# A nanobody on the helical face of an anti-sigma factor antagonist

The surface this nanobody covers is mostly helical, with hydrophobic side chains among charged and polar ones and a few loop residues alongside. It belongs to an anti-sigma factor antagonist from Rhodobacterales.

Target sequence: MNITSETTGDLQILTVHAQRIDAVAAIQFKDTVRELTADQDTAVVLDLSQVDFIDSSGLGAIVASMKQLGKERPLHLAGLTPIVSKVFALTRMERVFKIFKSPHEAVQIDEAKSA

Starting nanobody: QVQLVESGGGLVQPGGSLRLSCAASGFDIGGHMMNWVRQPPGKGLEWVSGIFGDDAFETYADSVEGRFTIIRDNDKKMVYLQMTSLKTEDTAVYYCAKDIMFSLSPDGLTVIPTSEGQGTQVTVSS

Structure prediction before any mutation:
Amino acid sequence: MNITSETTGDLQILTVHAQRIDAVAAIQFKDTVRELTADQDTAVVLDLSQVDFIDSSGLGAIVASMKQLGKERPLHLAGLTPIVSKVFALTRMERVFKIFKSPHEAVQIDEAKSA
Amino acid sequence: QVQLVESGGGLVQPGGSLRLSCAASGFDIGGHMMNWVRQPPGKGLEWVSGIFGDDAFETYADSVEGRFTIIRDNDKKMVYLQMTSLKTEDTAVYYCAKDIMFSLSPDGLTVIPTSEGQGTQVTVSS
């Protein structure tokens, strides 16, 4: 799965360059996130702005990535598309994650706290 | 071979309780999000509840939150749905599902299970 990493301030931004996180992609999604986050200990923001399909395997992969990072390393989400946002609302997964409108919003709030 | 067998349905009065059971075989339930979906008479499937991983990390549809509890026992390979304060609108065939997809329709999101059992009937009627 094509995921790129950029570190800005105290946040690691992972951008998912895929339209689907589903049963076919779930294992590779988890493995790629693990590889990209292995050398840092900062909070992670997952940019899902290009993702417009997710199933229960995709939801599970995101939760598994959160657990893999651990309690001291939060996983936040950003840029949910309309259908993915509805899936999160239906399954109440929006209660599990802090969700930003965009990675820019997450960075702005983080920089304000550090000032 | 993946198999899911639902049981525990029946006829209850409004305000009553039931516990549904799902016996799973052919896979490790601890590594999957396990789900309950239901089909009311003459309607499409709707998602009810899900439980993920080794932790008791559960989510519920708004319509059942506070009344239903999803429970997983990895050692016995069982998933349960404890239902309380049942309403007539809870009448449905209930399915235990390992894999579900979501589809947007004019009426909202619908669910498409791709790995589920035969279902168990719950009827809430006076």

Every verdict on binding here is computed from predicted structures, with nothing measured. Numbering runs sequentially along each chain, not by antibody convention, and residues are the binder's unless marked as the target's. Each design is made from and compared with the best so far, the incumbent.

## F52->I, G53->A, T59->D and D99->L

F52 lies against target G60 and V63, T59 hydrogen-bonds to the backbone of target T91, D99 grazes target S56 and S57, and G53 has no steady partner. What happens when all four change?

The modelled interaction gets weaker. I52 keeps the same neighbours, A53 stays free, and L99 meets target A23 and D55. D59 touches target R92 and forms a salt bridge with target R95, which may not repay the lost hydrogen bond.

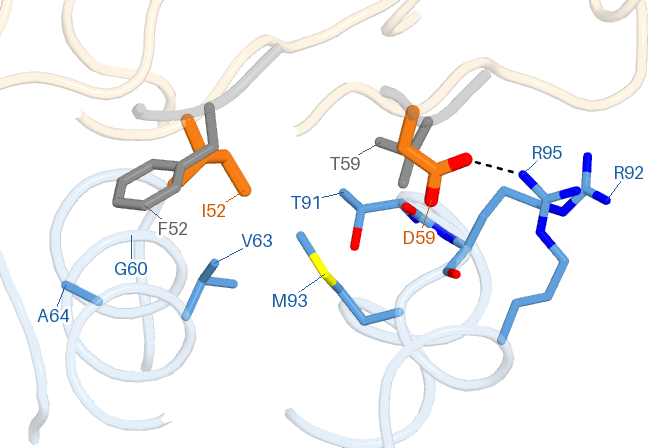
F52->I and T59->D near target V63, T91 and R95, with old side chains gray, new ones orange and target residues blue. Each close-up shows one of several predicted models, with close polar atoms joined by dashes; the description keeps to bonds found in a majority of the models.

## F52->I

What does F52->I do alone, removing the ring beside target G60 and V63?

It is predicted to be harmless but no better, so the incumbent stays. I52 touches target V63 and M93, suggesting that an aliphatic side chain can also cover this patch.

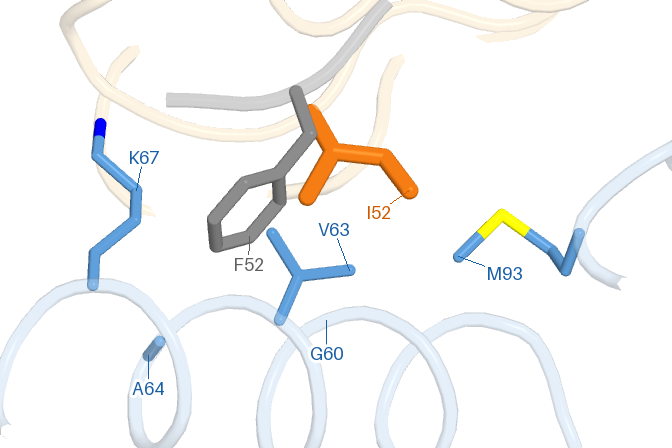
F52->I beside target G60, V63 and M93.

## F57->E and L109->W

F57 covers target V63, M93 and V96, while L109 covers target I83, K86, V87 and L90. How do a charge and a larger ring fare there?

They are predicted to impair binding severely, leaving no reliable pose. A buried carboxylate or a crowded tryptophan could each be responsible.

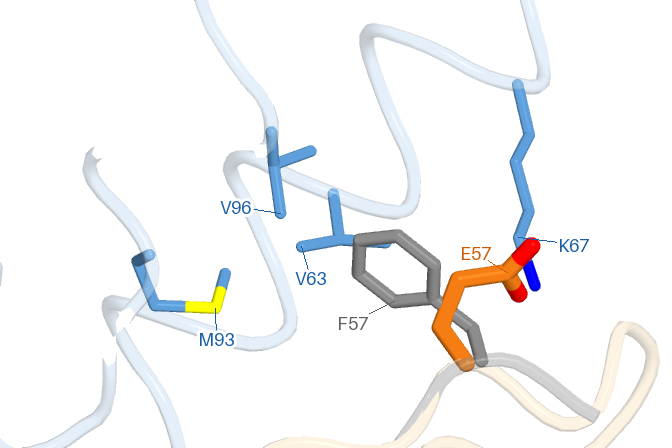
F57->E, overlaid on the incumbent's pose, near target V63, M93 and V96.

## I100->V

I100 hydrogen-bonds through its backbone to target S56. Does shortening its side chain matter?

Predicted binding hardly changes, and the incumbent stays. V100 keeps those bonds, which probably explains the tolerance, although some hydrophobic contacts drop out elsewhere.

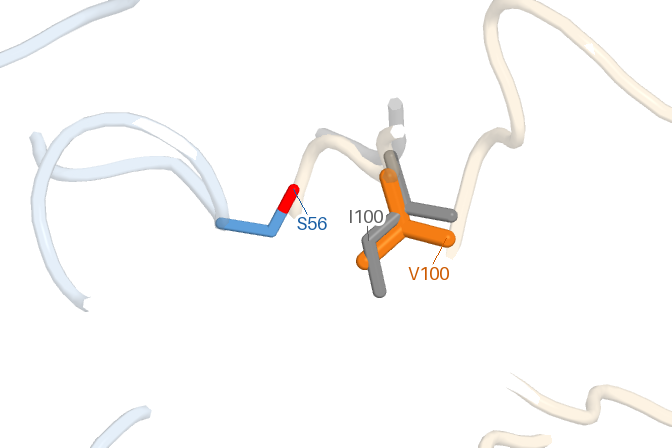
I100->V beside target S56.

## M33->V

M33 rests against target S56. What follows from putting a short, branched valine there?

The modelled interaction gets stronger, making this the incumbent. V33 still touches target S56, while F57 reaches target M66 and D99 hydrogen-bonds to target S57. The smaller residue may let its neighbours settle, but other contacts are lost, including a salt bridge, so the reason is uncertain.

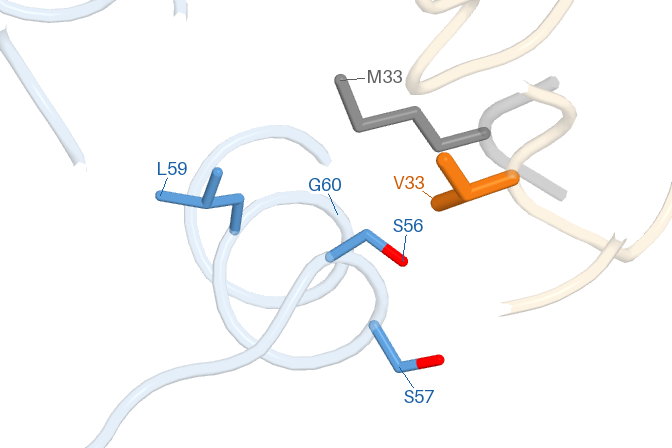
M33->V near target S56, S57, L59 and G60.

## I100->S and M101->I

I100 holds target S56 through backbone hydrogen bonds, and M101 leans on target F53. How do serine and isoleucine compare?

The pair is predicted to be harmful. S100 hydrogen-bonds to target D55 instead, and I101 leaves target F53, only brushing target S56. The loop seems to shift away from a useful alignment.

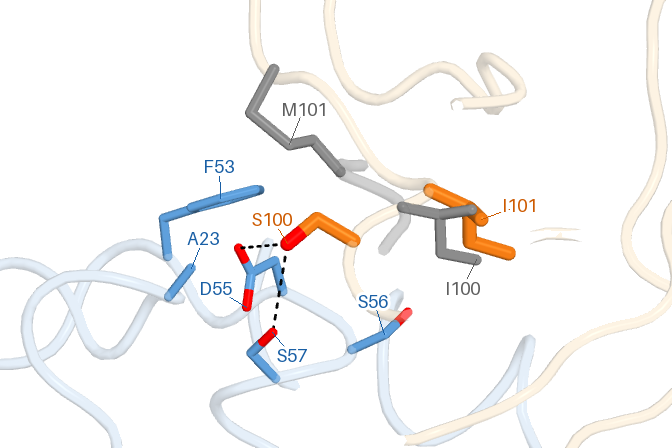
I100->S and M101->I near target F53, D55 and S56.

## D99->A, I100->W, F102->N and L109->I

D99 and I100 hydrogen-bond to target S57 and S56, respectively. F102 and L109 share target V87 and L90, among other partners. What comes of rewriting these four loop positions?

The modelled interaction gets far weaker, with no dependable placement. Exchanging a hydrophobic ring for polar asparagine is a plausible cause, though the other mutations may contribute.

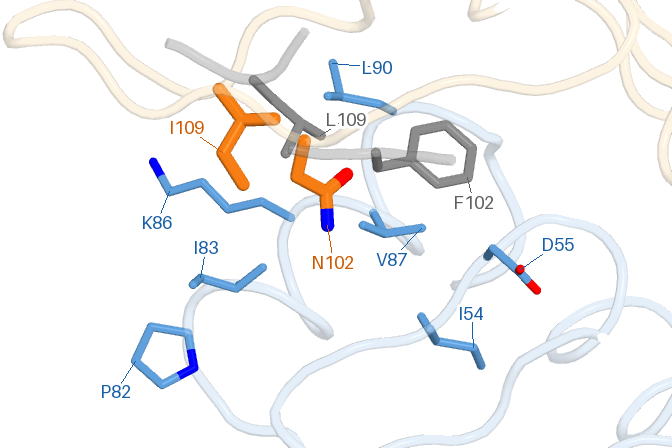
F102->N and L109->I near target D55, K86, V87 and L90.

## V33->A, F52->M, T59->D and F102->R

V33 touches target S56, F52 meets target L59, V63 and M93, T59 bonds to target T91, and F102 covers target V87 and L90. How does a set that adds two charges fare?

Predicted binding falls sharply, and the pose is too uncertain to read. Arginine may suit the hydrophobic patch poorly, but its effect is not isolated.

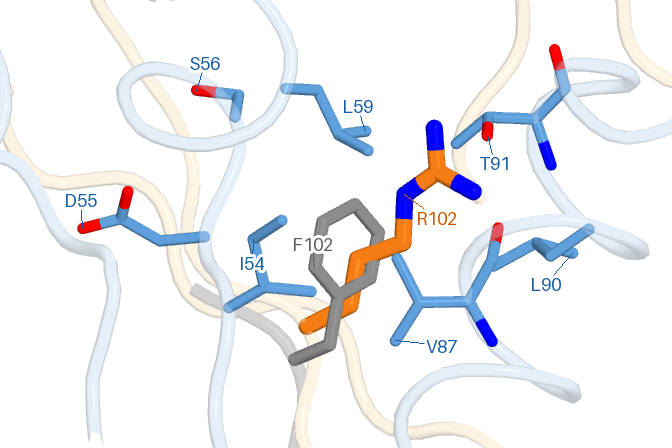
F102->R, overlaid on the incumbent's pose, near target D55, V87 and L90.

## V33->Y, D54->E, F57->M and T59->Y

V33 adjoins target S56, T59 adjoins target T91 and M93, and F57 spans target V63, M66, M93 and V96. D54 has no regular contact. What do two tyrosines, a methionine and a glutamate bring?

They are predicted to be very harmful, and no convincing complex emerges. The tyrosines may be too bulky, though there are no trustworthy contacts to confirm it.

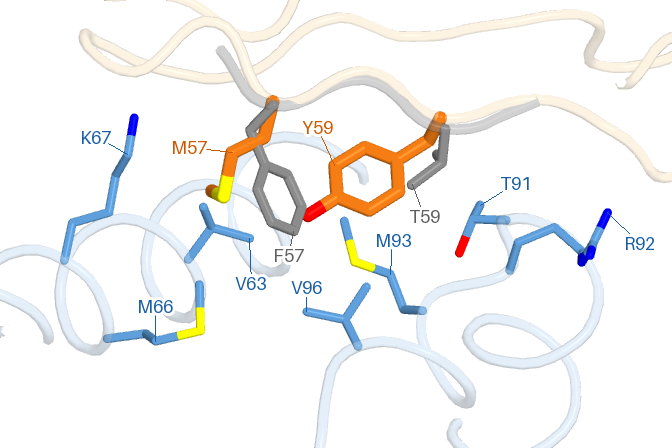
F57->M and T59->Y, overlaid on the incumbent's pose, near target V63, T91 and M93.

## F57->L and M101->V

F57 sits on target V63, M66, M93 and V96, and M101 on target F53. What if both shrink but stay hydrophobic?

Together they are predicted to improve binding, and the design becomes the incumbent. L57 gives up only target M66, V101 keeps target F53, and A56 now meets target K67. A closer fit is possible, but neither mutation can take sole credit.

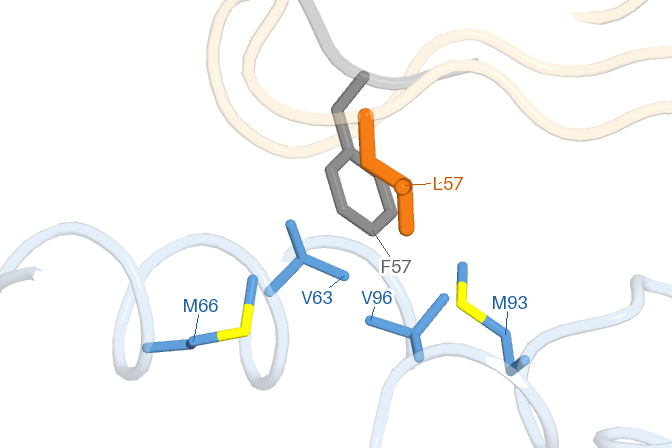
F57->L among target V63, M66, M93 and V96.

## F52->Y, L57->F, I100->V and T114->R

F52 and L57 share target V63 and M93, I100 bonds to target S56, and T114 has no lasting partner. Where do these four mutations lead?

The modelled interaction gets stronger, and all four are carried forward. Y52 adds a backbone hydrogen bond to target K67, F57 extends to target M66 and K67, and V100 keeps its bonds. Salt bridges join R114 to target D55 and binder D55 to target K67. These polar links around the hydrophobic patch may account for the gain.

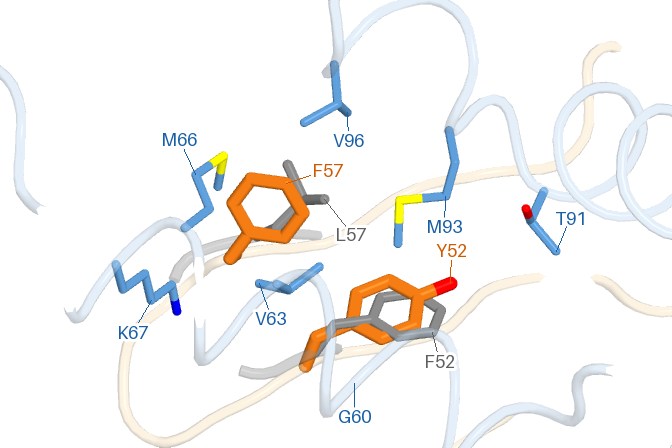
F52->Y and L57->F near target V63, M66, K67 and M93.

## V100->I and L109->V

V100 bonds to target S56, and L109 lies across target K86, V87 and L90. What if one gains a carbon and the other loses one?

The exchange is predicted to impair binding. I100 retains its bonds, but V109 no longer reaches target V87. Since isoleucine and valine were interchangeable earlier at 100, the shortening at 109 is the likelier cause.

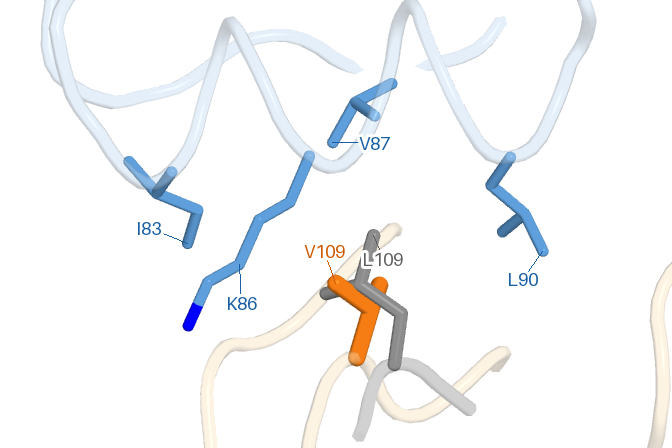
L109->V beside target K86, V87 and L90.

## D54->E

D54 makes no consistent contact with the target. Does a longer acid make a difference?

The modelled interaction stays about level, and the incumbent remains. E54 finds no partner either, which probably explains this. The bond from Y52 to target K67 disappears at no evident cost.

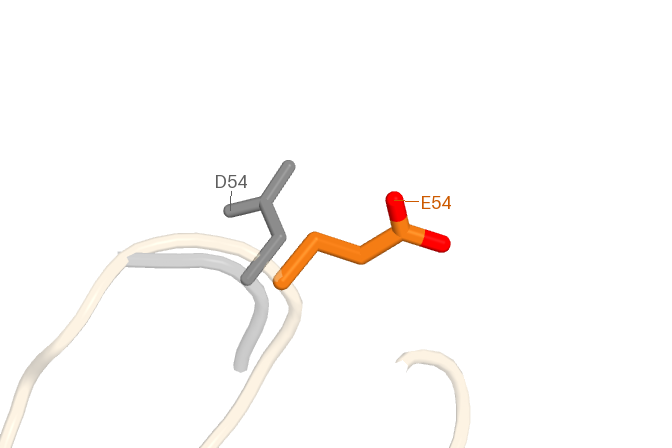
D54->E, with no target residue near enough to draw.

## D55->W and V100->G

Binder D55 forms a salt bridge with target K67, and V100 bonds to target S56. What do the largest and smallest amino acids do here?

They weaken the modelled interaction. W55 rests on target A64 and K67 without pairing charges, G100 loses the backbone bonds, and V101 leaves target F53 to other loop residues. Both the missing charge and glycine's flexibility could contribute.

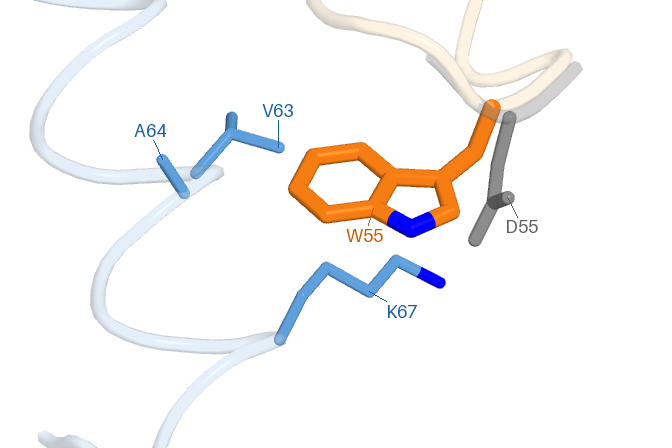
D55->W near target V63, A64 and K67.

## Y52->P

Y52 touches target V63 and M93 and hydrogen-bonds to target K67. How does proline compare?

It is predicted to be highly harmful, leaving no credible pose. Because isoleucine was tolerated earlier, proline's constrained backbone and missing amide hydrogen are likelier causes than lost aromaticity.

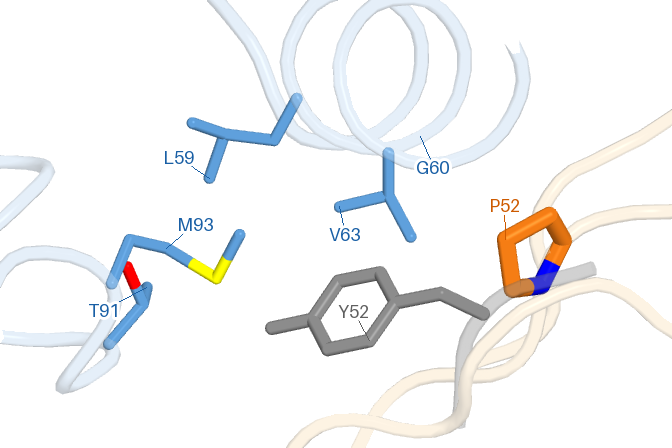
Y52->P near target G60, V63 and M93.

## F102->L

F102 contacts target D55, L59, V87, L90 and T91. What happens with leucine, also hydrophobic but smaller?

The modelled interaction gets much weaker, and the nanobody cannot be placed with confidence. This lone mutation suggests that the site needs the ring's size and shape as well as its hydrophobicity.

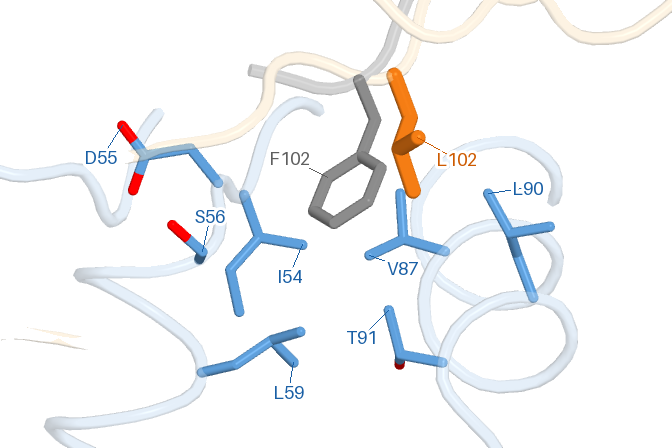
F102->L among target D55, L59, V87, L90 and T91.

## R114->Y

R114 forms a salt bridge with target D55. What does tyrosine offer in its place?

This mutation is predicted to impair binding. Y114 has no steady target contact, which suggests that the charge pair is useful.

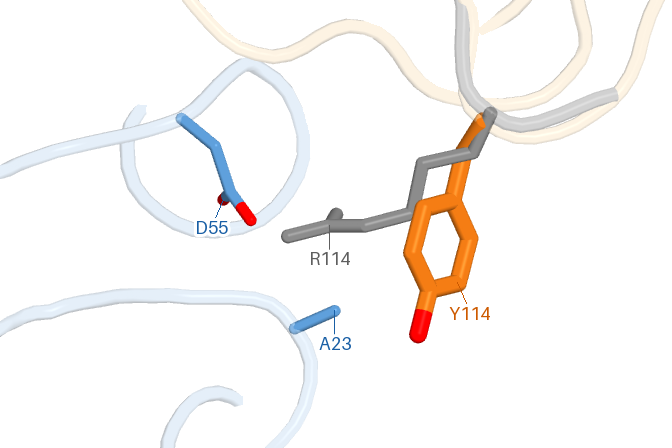
R114->Y near target A23 and D55.

## What this target wants

The best design carries M33->V, F52->Y, I100->V, M101->V and T114->R. It is predicted to bind far better than the start, with a confidently modelled interface.

Its sequence: QVQLVESGGGLVQPGGSLRLSCAASGFDIGGHVMNWVRQPPGKGLEWVSGIYGDDAFETYADSVEGRFTIIRDNDKKMVYLQMTSLKTEDTAVYYCAKDVVFSLSPDGLTVIPRSEGQGTQVTVSS

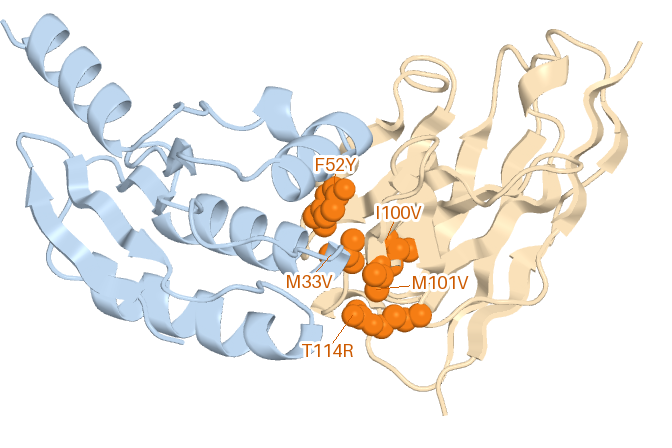
The whole final complex, with the target pale blue, the binder pale orange and side chains that differ from the start as orange spheres.

The predictions favor hydrophobic cover on two patches. Around target V87 and L90, they favor phenylalanine at 102 and probably leucine at 109, alongside the unvaried W47. Around target V63 and M93, they accept tyrosine, phenylalanine or isoleucine at 52, and phenylalanine or leucine at 57.

Near target S56 and F53, they favor compact, branched residues: valine at 33 and perhaps 101, and valine or isoleucine at 100, with its backbone bonds intact. At the rim, they favor R114 opposite target D55. The best model also keeps binder D55, D62 and E65 facing the target's positive charges, and T59 bonded to target T91.

The predictions argue most clearly against proline at 52, leucine at 102 and tyrosine at 114. Less certainly, because those mutations come in groups, they discourage acids at 57 or 59, tyrosines at 33 or 59, and serine, glycine or tryptophan at 100.